Q: The target is tubulin-specific chaperone A from Microbotryomycetes, and the binder is a 116-residue nanobody.

Target: MDAHQRQLSIKTGVVSRLRKELEAYRVEAETTRGEVTKMEEAQADEYEIRQRKRVLAETERMIPDSEQRLAKAVDDLEDAMEAAEDTHAESDEYKKAAEAVKTAPRPE

Starting nanobody: EVQLVESGGGLVQPGRSLTLSCAASGFTVSDNAMGWYRQAPGKQRELVAAISRKLKLEADSVKGRFTISRDNAKNSIYLQMNSLRPEDTALYYCAAGSKVAEPAYWGQGTQVTVSS

Predicted structure:
């Protein structure tokens, strides 16, 4: 495995891991947000609502950071693809990298 | 100020073709990455095709049917859409940035509707 193939494989893996991380934060935030709404509708204890809102805020702070790290990882993978385009465009590693770039989640 | 202006959308029958155009100003097409995204009602915006100095990428759902191209003299990109299907119905956006996956600028969109 030459240097281009190694870089494509490593950086595709970084993108994959960060995609999973971001999705996990988004799911947690949506779940926690739903819990807060249900507690408010049920007129739950205000201390409990405040504590749940603190958890939500912490999770929500992680999302922009995770988005930025993922964007950087995708950018680095794109650089590796540009470097390898002339010689490795038909390789499996390049094709996997292209799929990761094409389907990378985007912030709204 | 960067501006991206899409044109060429419309209502067409299945199996027909359309060409979308995106004219850029305040932004040099030849030095940067540009692409087409689409968003159907109730769905997330998705990459359709992108082009940069060295890369040309197409979504699997349009591979073989849609072709992105660039005209540096006109500072424009195009999307040739052949064999159109009802599922291609969407608002199509031109996007630009330094990298294919990180658009910084967006057009207003042009509607493509494929219906019999």
């Amino acid at each position: 495995m030459d240097a281009h193939q190694r870089q494509l494989s490593i950086k595709t893996g970084v993108v994959s891991r960060l995609r999973k991380e971001l999705e996990a934060y988004r799911v947690e935030a949506e779940t926690t947000r739903g819990e807060v709404t249900k507690m408010e509708e049920a007129q739950a204890d205000e201390y409990e609502i405040r504590q749940r809102k603190r958890v939500l805020a912490e999770t929500e702070r992680m999302i922009p950071d995770s988005e930025q790290r993922l964007a950087k990882a995708v950018d680095d993978l794109e650089d590796a693809m540009e470097a390898a385009e002339d010689t490795h465009a038909e390789s499996d590693e390049y094709k996997k990298a292209a799929e990761a770039v094409k389907t990378a989640p985007r912030p709204e | 100020e960067v501006q991206l202006v899409e044109s060429g959308g419309g209502l067409v029958q299945p199996g027909r073709s359309l060409t979308l155009s995106c004219a850029a100003s305040g932004f040099t097409v030849s030095d940067n990455a540009m692409g087409w995204y689409r968003q159907a009602p109730g769905k997330q915006r998705e990459l359709v095709a992108a082009i940069s100095r060295k890369l040309k990428l197409e979504a699997d759902s349009v591979k073989g049917r849609f072709t992105i191209s660039r005209d540096n003299a006109k500072n424009s990109i195009y999307l040739q859409m052949n064999s159109l299907r009802p599922e291609d119905t969407a608002l199509y956006y031109c996007a630009a940035g330094s990298k294919v996956a990180e658009p910084a600028y967006w057009g207003q969109g042009t509607q493509v509707t494929v219906s019999s």

What is the site like?

A: It is mostly helical. The target presents an acidic stretch at D75, E78, D79 and E82, nonpolar V74 and M81, and basic K102 and R106, the latter in a loop. Numbering is sequential along each chain, not by an antibody scheme. All structures and binding changes here are computed, and none is confirmed by measurement.

Q: What does K54R do in CDR2?

A: It underperforms the starting design in silico. The lysine lies against target E82 and forms a salt bridge with target D86. Arginine keeps the charge but yields no reliable pose, so charge alone seems insufficient.

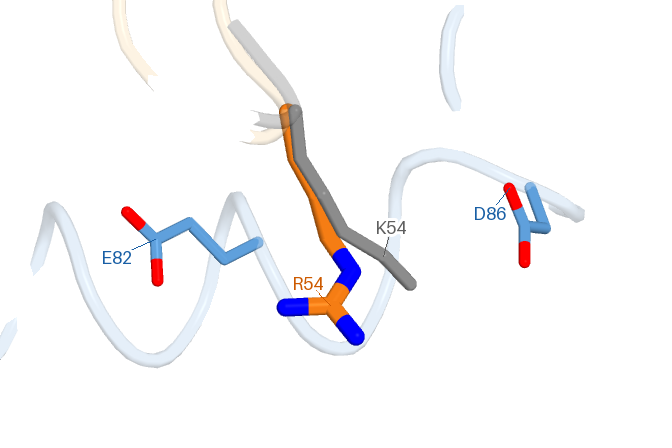
K54R overlaid on the earlier pose near target E82 and D86, with the old side chain gray, the new one orange and target residues blue. Here and below, any dashes link polar atoms that lie close in one sampled model; the text counts only contacts that most of the models share.

Q: And S98P, in CDR3?

A: Predicted affinity is far lower. The serine has no stable target contact, so contacts don't explain why the pose becomes uncertain. Proline may restrict the loop's backbone unfavorably.

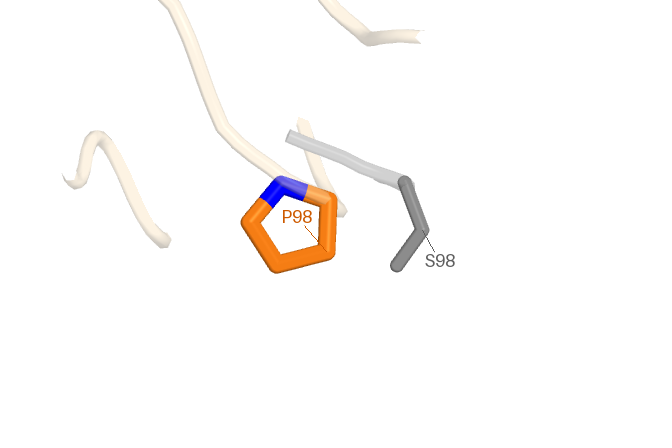
S98P, with no target residue close enough to draw.

Q: How does A101Y fare?

A: It is expected to hurt badly. This CDR3 alanine's backbone hydrogen-bonds to target E78 and R106, while the tyrosine design cannot be placed with confidence. A large ring probably doesn't fit where the backbone comes so close.

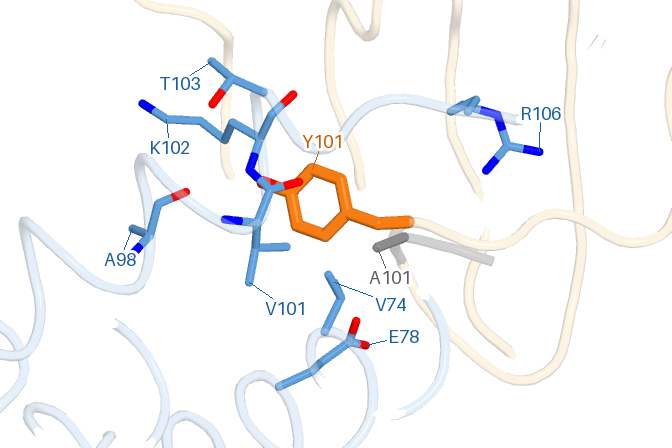
A101Y overlaid on the earlier pose, with target residues including V74, E78 and R106.

Q: What about V100I+P103I, both in CDR3?

A: The pair outperforms the start in silico and becomes the best design so far. Binder I100 keeps valine's packing and backbone hydrogen bond with target E78, while binder I103 only grazes target R106, where proline rested. Binder Y37 gains a hydrogen bond to that arginine, binder A101 meets target V74, and binder K54 loses its salt bridge. Neither mutation can be credited alone.

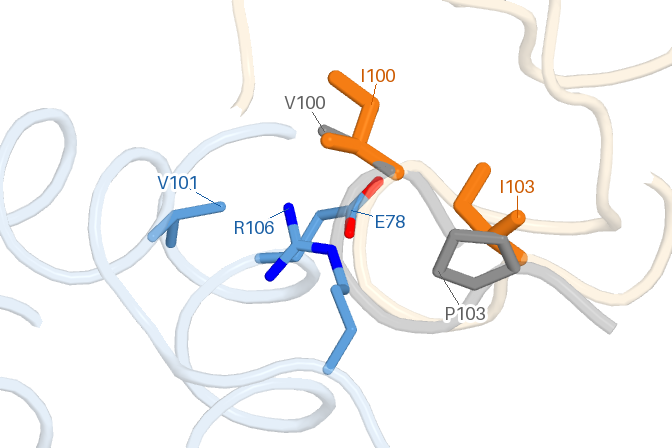
V100I+P103I with target E78, V101 and R106.

Q: Building on that pair, what does K99R do?

A: It is expected to reduce affinity sharply. This CDR3 lysine lies along target D75 and E78 and forms salt bridges with target D75 and D79. Arginine gives no dependable pose, perhaps because its broader tip fits poorly among these acids.

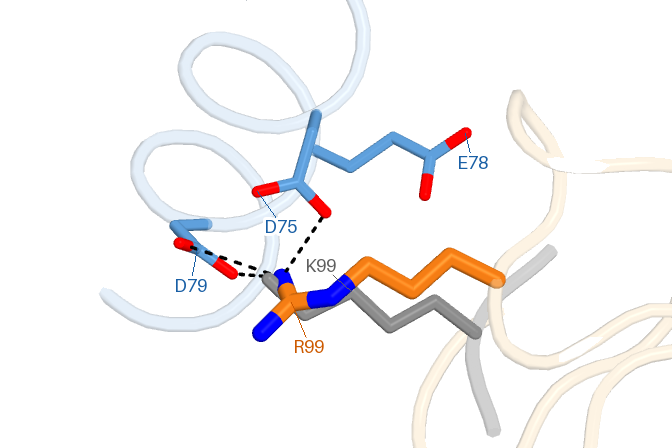
K99R with target D75, E78 and D79.

Q: And K99G?

A: Predicted affinity is again far lower, and the placement is unresolved. Glycine removes both the charge and the chain that carries it, which suggests that lysine's contacts matter.

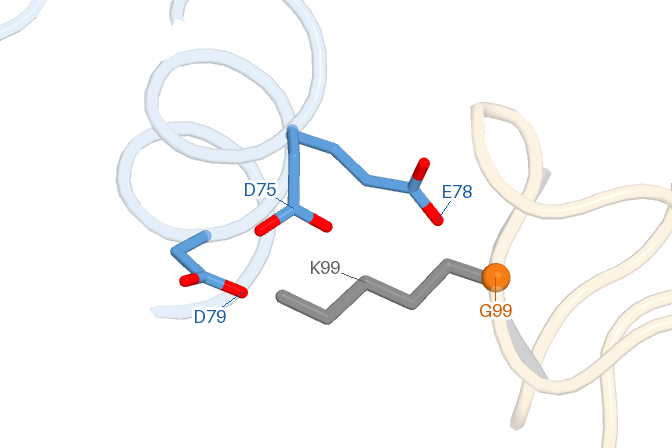
K99G overlaid on the earlier pose, with target D75, E78 and D79.

Q: What happens with K54Y+L55Y in CDR2?

A: The design underperforms severely in silico. Binder K54 touches target E82, and binder L55 sits against target E78, M81, E82 and E85. With two tyrosines, no convincing complex emerges. The rings may be too bulky, though either mutation could be responsible.

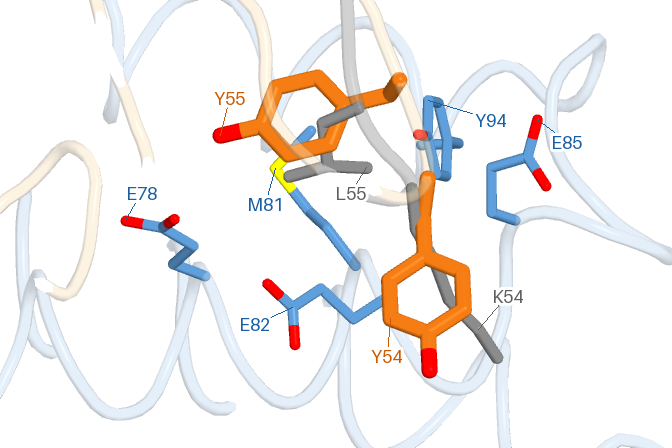
K54Y+L55Y overlaid on the earlier pose, with target E78, M81, E82, E85 and Y94.

Q: What about K54G alone?

A: It is expected to hurt greatly. Glycine cannot reproduce lysine's packing against target E82, and the pose becomes doubtful. Since arginine costs less, a long, positive side chain may suit this acidic surface.

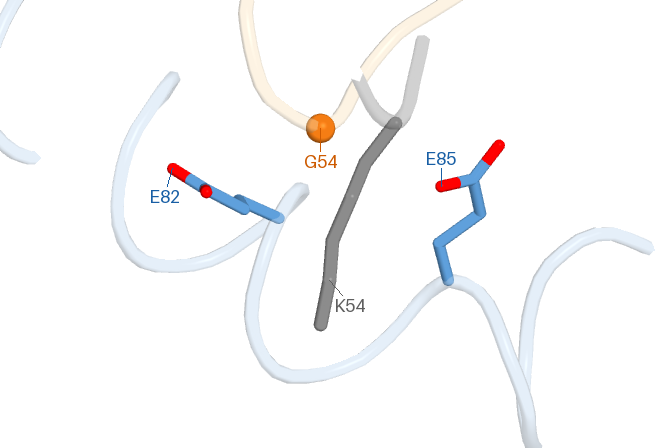
K54G with target E82 and E85.

Q: How does E102R, in CDR3, compare?

A: It is expected to enhance affinity, and joins V100I+P103I in the best design so far. Glutamate puts a negative charge beside target D75. Arginine instead forms a salt bridge with it and packs against both it and target A71. Turning repulsion into attraction probably explains the gain, even though binder K99 loses its own bridge to target D75 and binder L55 loses its packing with target E78.

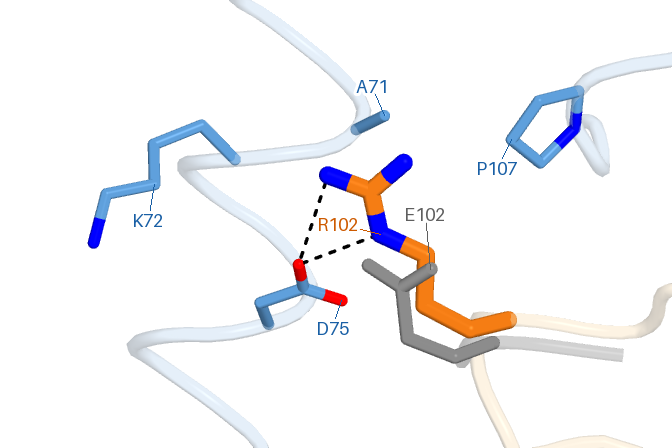
E102R with target A71, K72, D75 and P107.

Q: From there, what does L55G do?

A: Predicted affinity is much lower. Leucine covers target M81, E82 and E85, and without it the binder has no clear placement. Its nonpolar contact with methionine and the glutamate stems likely anchors CDR2.

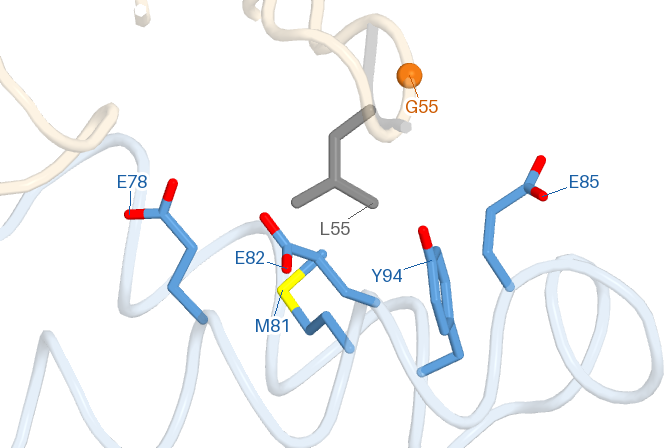
L55G overlaid on the earlier pose, with target residues including M81, E82 and E85.

Q: And I100E?

A: It underperforms by a wide margin in silico, with no trustworthy pose. In the best design so far, the isoleucine rests on target E78 and makes backbone hydrogen bonds to target E78 and R106. Glutamate would plausibly be repelled by that neighboring acid.

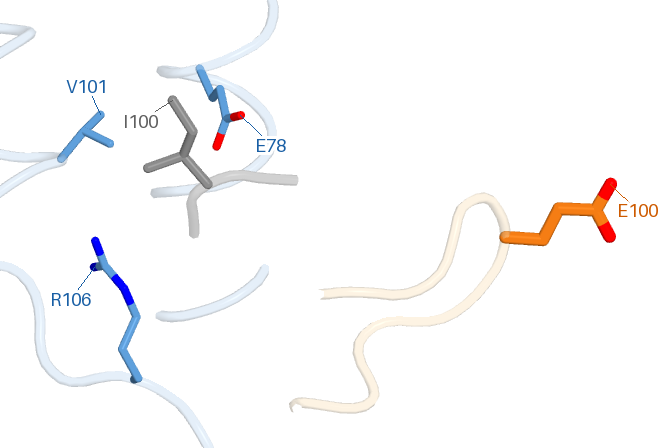
I100E overlaid on the earlier pose, with target E78, V101 and R106.

Q: What comes of L55Y+I100Q?

A: The pair is expected to reduce affinity greatly. It replaces the aliphatic side chains against target M81 and E78, and the new contacts cannot be assigned. Added bulk, added polarity or both could be the cause.

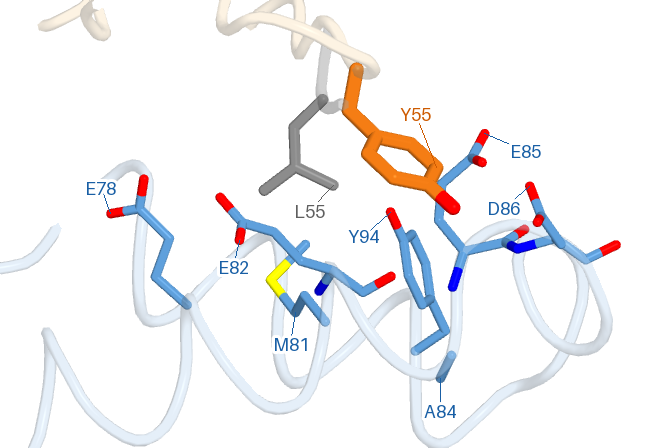
L55Y overlaid on the earlier pose, with target residues including M81, E82 and E85.

Q: How about A101T?

A: Predicted affinity is about the same, so alanine stays. Threonine keeps the contact with target V74 and the backbone bond to target E78, adding packing and another hydrogen bond with that glutamate. Binder K99 regains its bridge to target D75, but binder R102 loses packing and binder I100 loses its bond to target R106. These changes may cancel out.

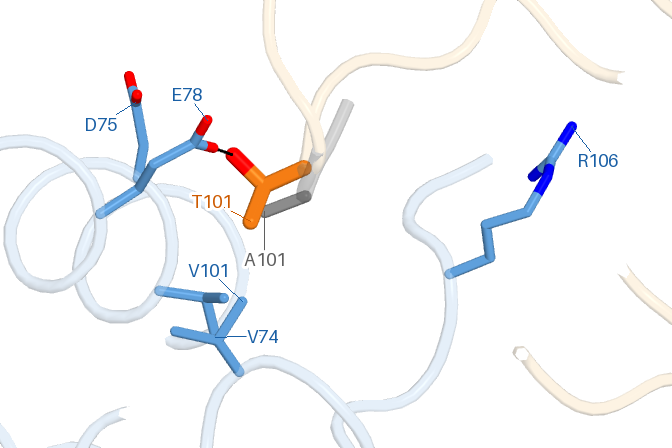
A101T with target V74, D75, E78, V101 and R106.

Q: What does I103V do?

A: It is expected to help, and this becomes the best design so far. Both side chains only brush target R106 and P107, so their own contacts don't explain it. The smaller residue may let the loop settle: binder A101 now leans on target R106 and binder R102 on target P107, although binder I100 gives up its backbone bond to target R106.

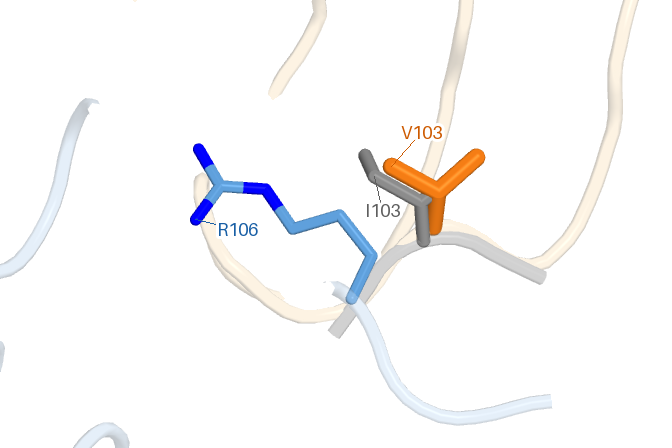
I103V with target R106.

Q: With that valine in place, what about I100S?

A: Predicted affinity is far lower. Isoleucine lies against target E78 and bonds to it through the backbone, whereas serine leaves the pose uncertain. A small, polar side chain probably offers too little packing to hold the loop there.

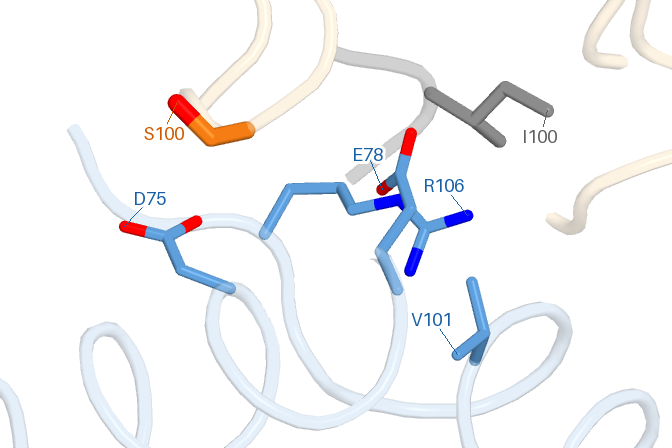
I100S overlaid on the earlier pose, with target D75, E78, V101 and R106.

Q: And K99H+A101E?

A: The design underperforms heavily in silico and has no settled pose. Histidine is shorter and mostly neutral, so it probably cannot keep lysine's bridge to target D79. Glutamate brings a negative charge where alanine's backbone bonds to target E78. Their effects cannot be separated.

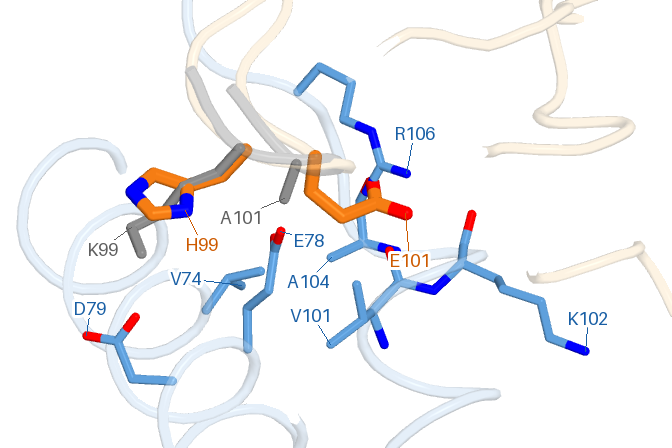
K99H+A101E overlaid on the earlier pose, with target residues including E78, D79 and R106.

Q: How does A59G+K99E fare?

A: It is expected to hurt severely. Binder position 59, in CDR2, only skims target K102 with either residue. Binder E99 loses lysine's packing and salt bridge, barely reaching target L70, A71 and V74. The pose shifts: binder K54 leaves target E82 for D75 and E78, and binder Y37 loses target R106. Charge reversal beside the acids is a plausible cause, but neither mutation is isolated.

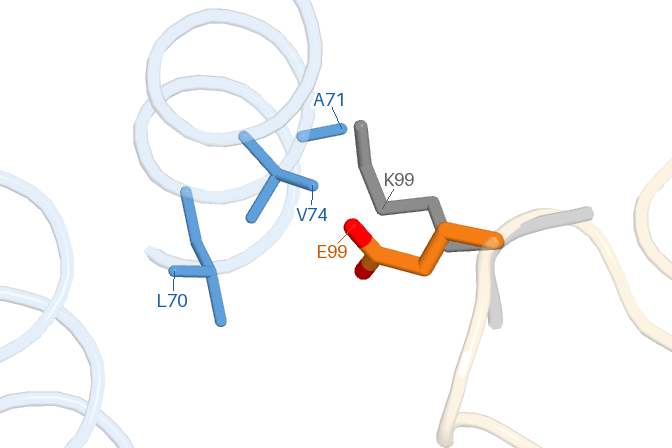
K99E with the earlier binder overlaid on the new pose, near target L70, A71 and V74.

Q: What does I100T do?

A: It is expected to reduce affinity greatly, and no firm pose emerges. Threonine is branched like isoleucine and valine, but carries a hydroxyl. That suggests the packing against target E78 needs a nonpolar surface as well as the shape.

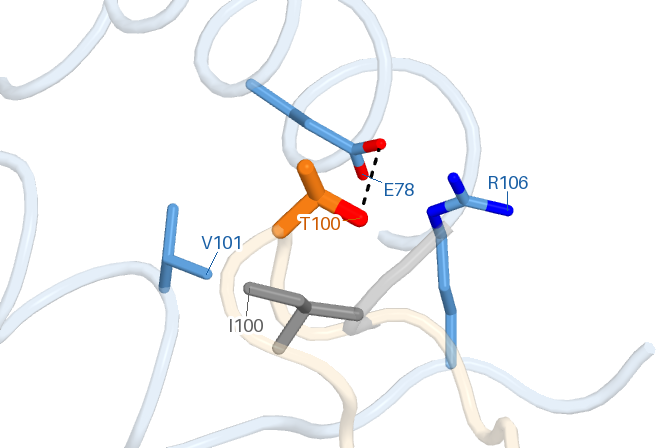
I100T with target E78, V101 and R106.

Q: Which design is best overall?

A: The one carrying V100I+E102R+P103V, which far outperforms the start in silico and has a confidently predicted interface.

Final nanobody: EVQLVESGGGLVQPGRSLTLSCAASGFTVSDNAMGWYRQAPGKQRELVAAISRKLKLEADSVKGRFTISRDNAKNSIYLQMNSLRPEDTALYYCAAGSKIARVAYWGQGTQVTVSS

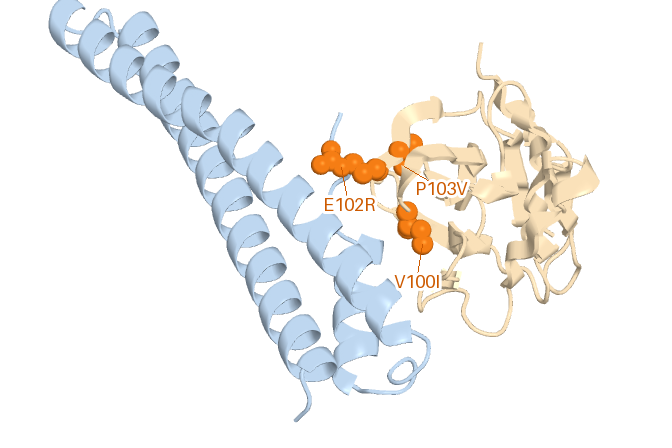
The whole final complex, with the target pale blue, the binder pale orange and the side chains that differ from the start as orange spheres.

Q: What does this target want from a binder?

A: The predictions favor positive charge facing the acidic helix: binder K99 at target D79, binder R102 at target D75 and binder K54 at target E82, with lysine preferred to arginine at 54 and 99. They favor aliphatic side chains at binder 55 and 100, against target M81 and E78, alanine or threonine at binder 101, and valine over isoleucine at binder 103. The backbone of binder 100 and 101 bonds to target E78. Binder Y37 holds target R106, and binder L47, L57, E58 and D60 surround target K102, though these positions are not varied.

The predictions disfavor acids facing the acidic helix, polar residues at binder 100, a large ring at 101, proline at 98, and glycine at 54, 55 or 99.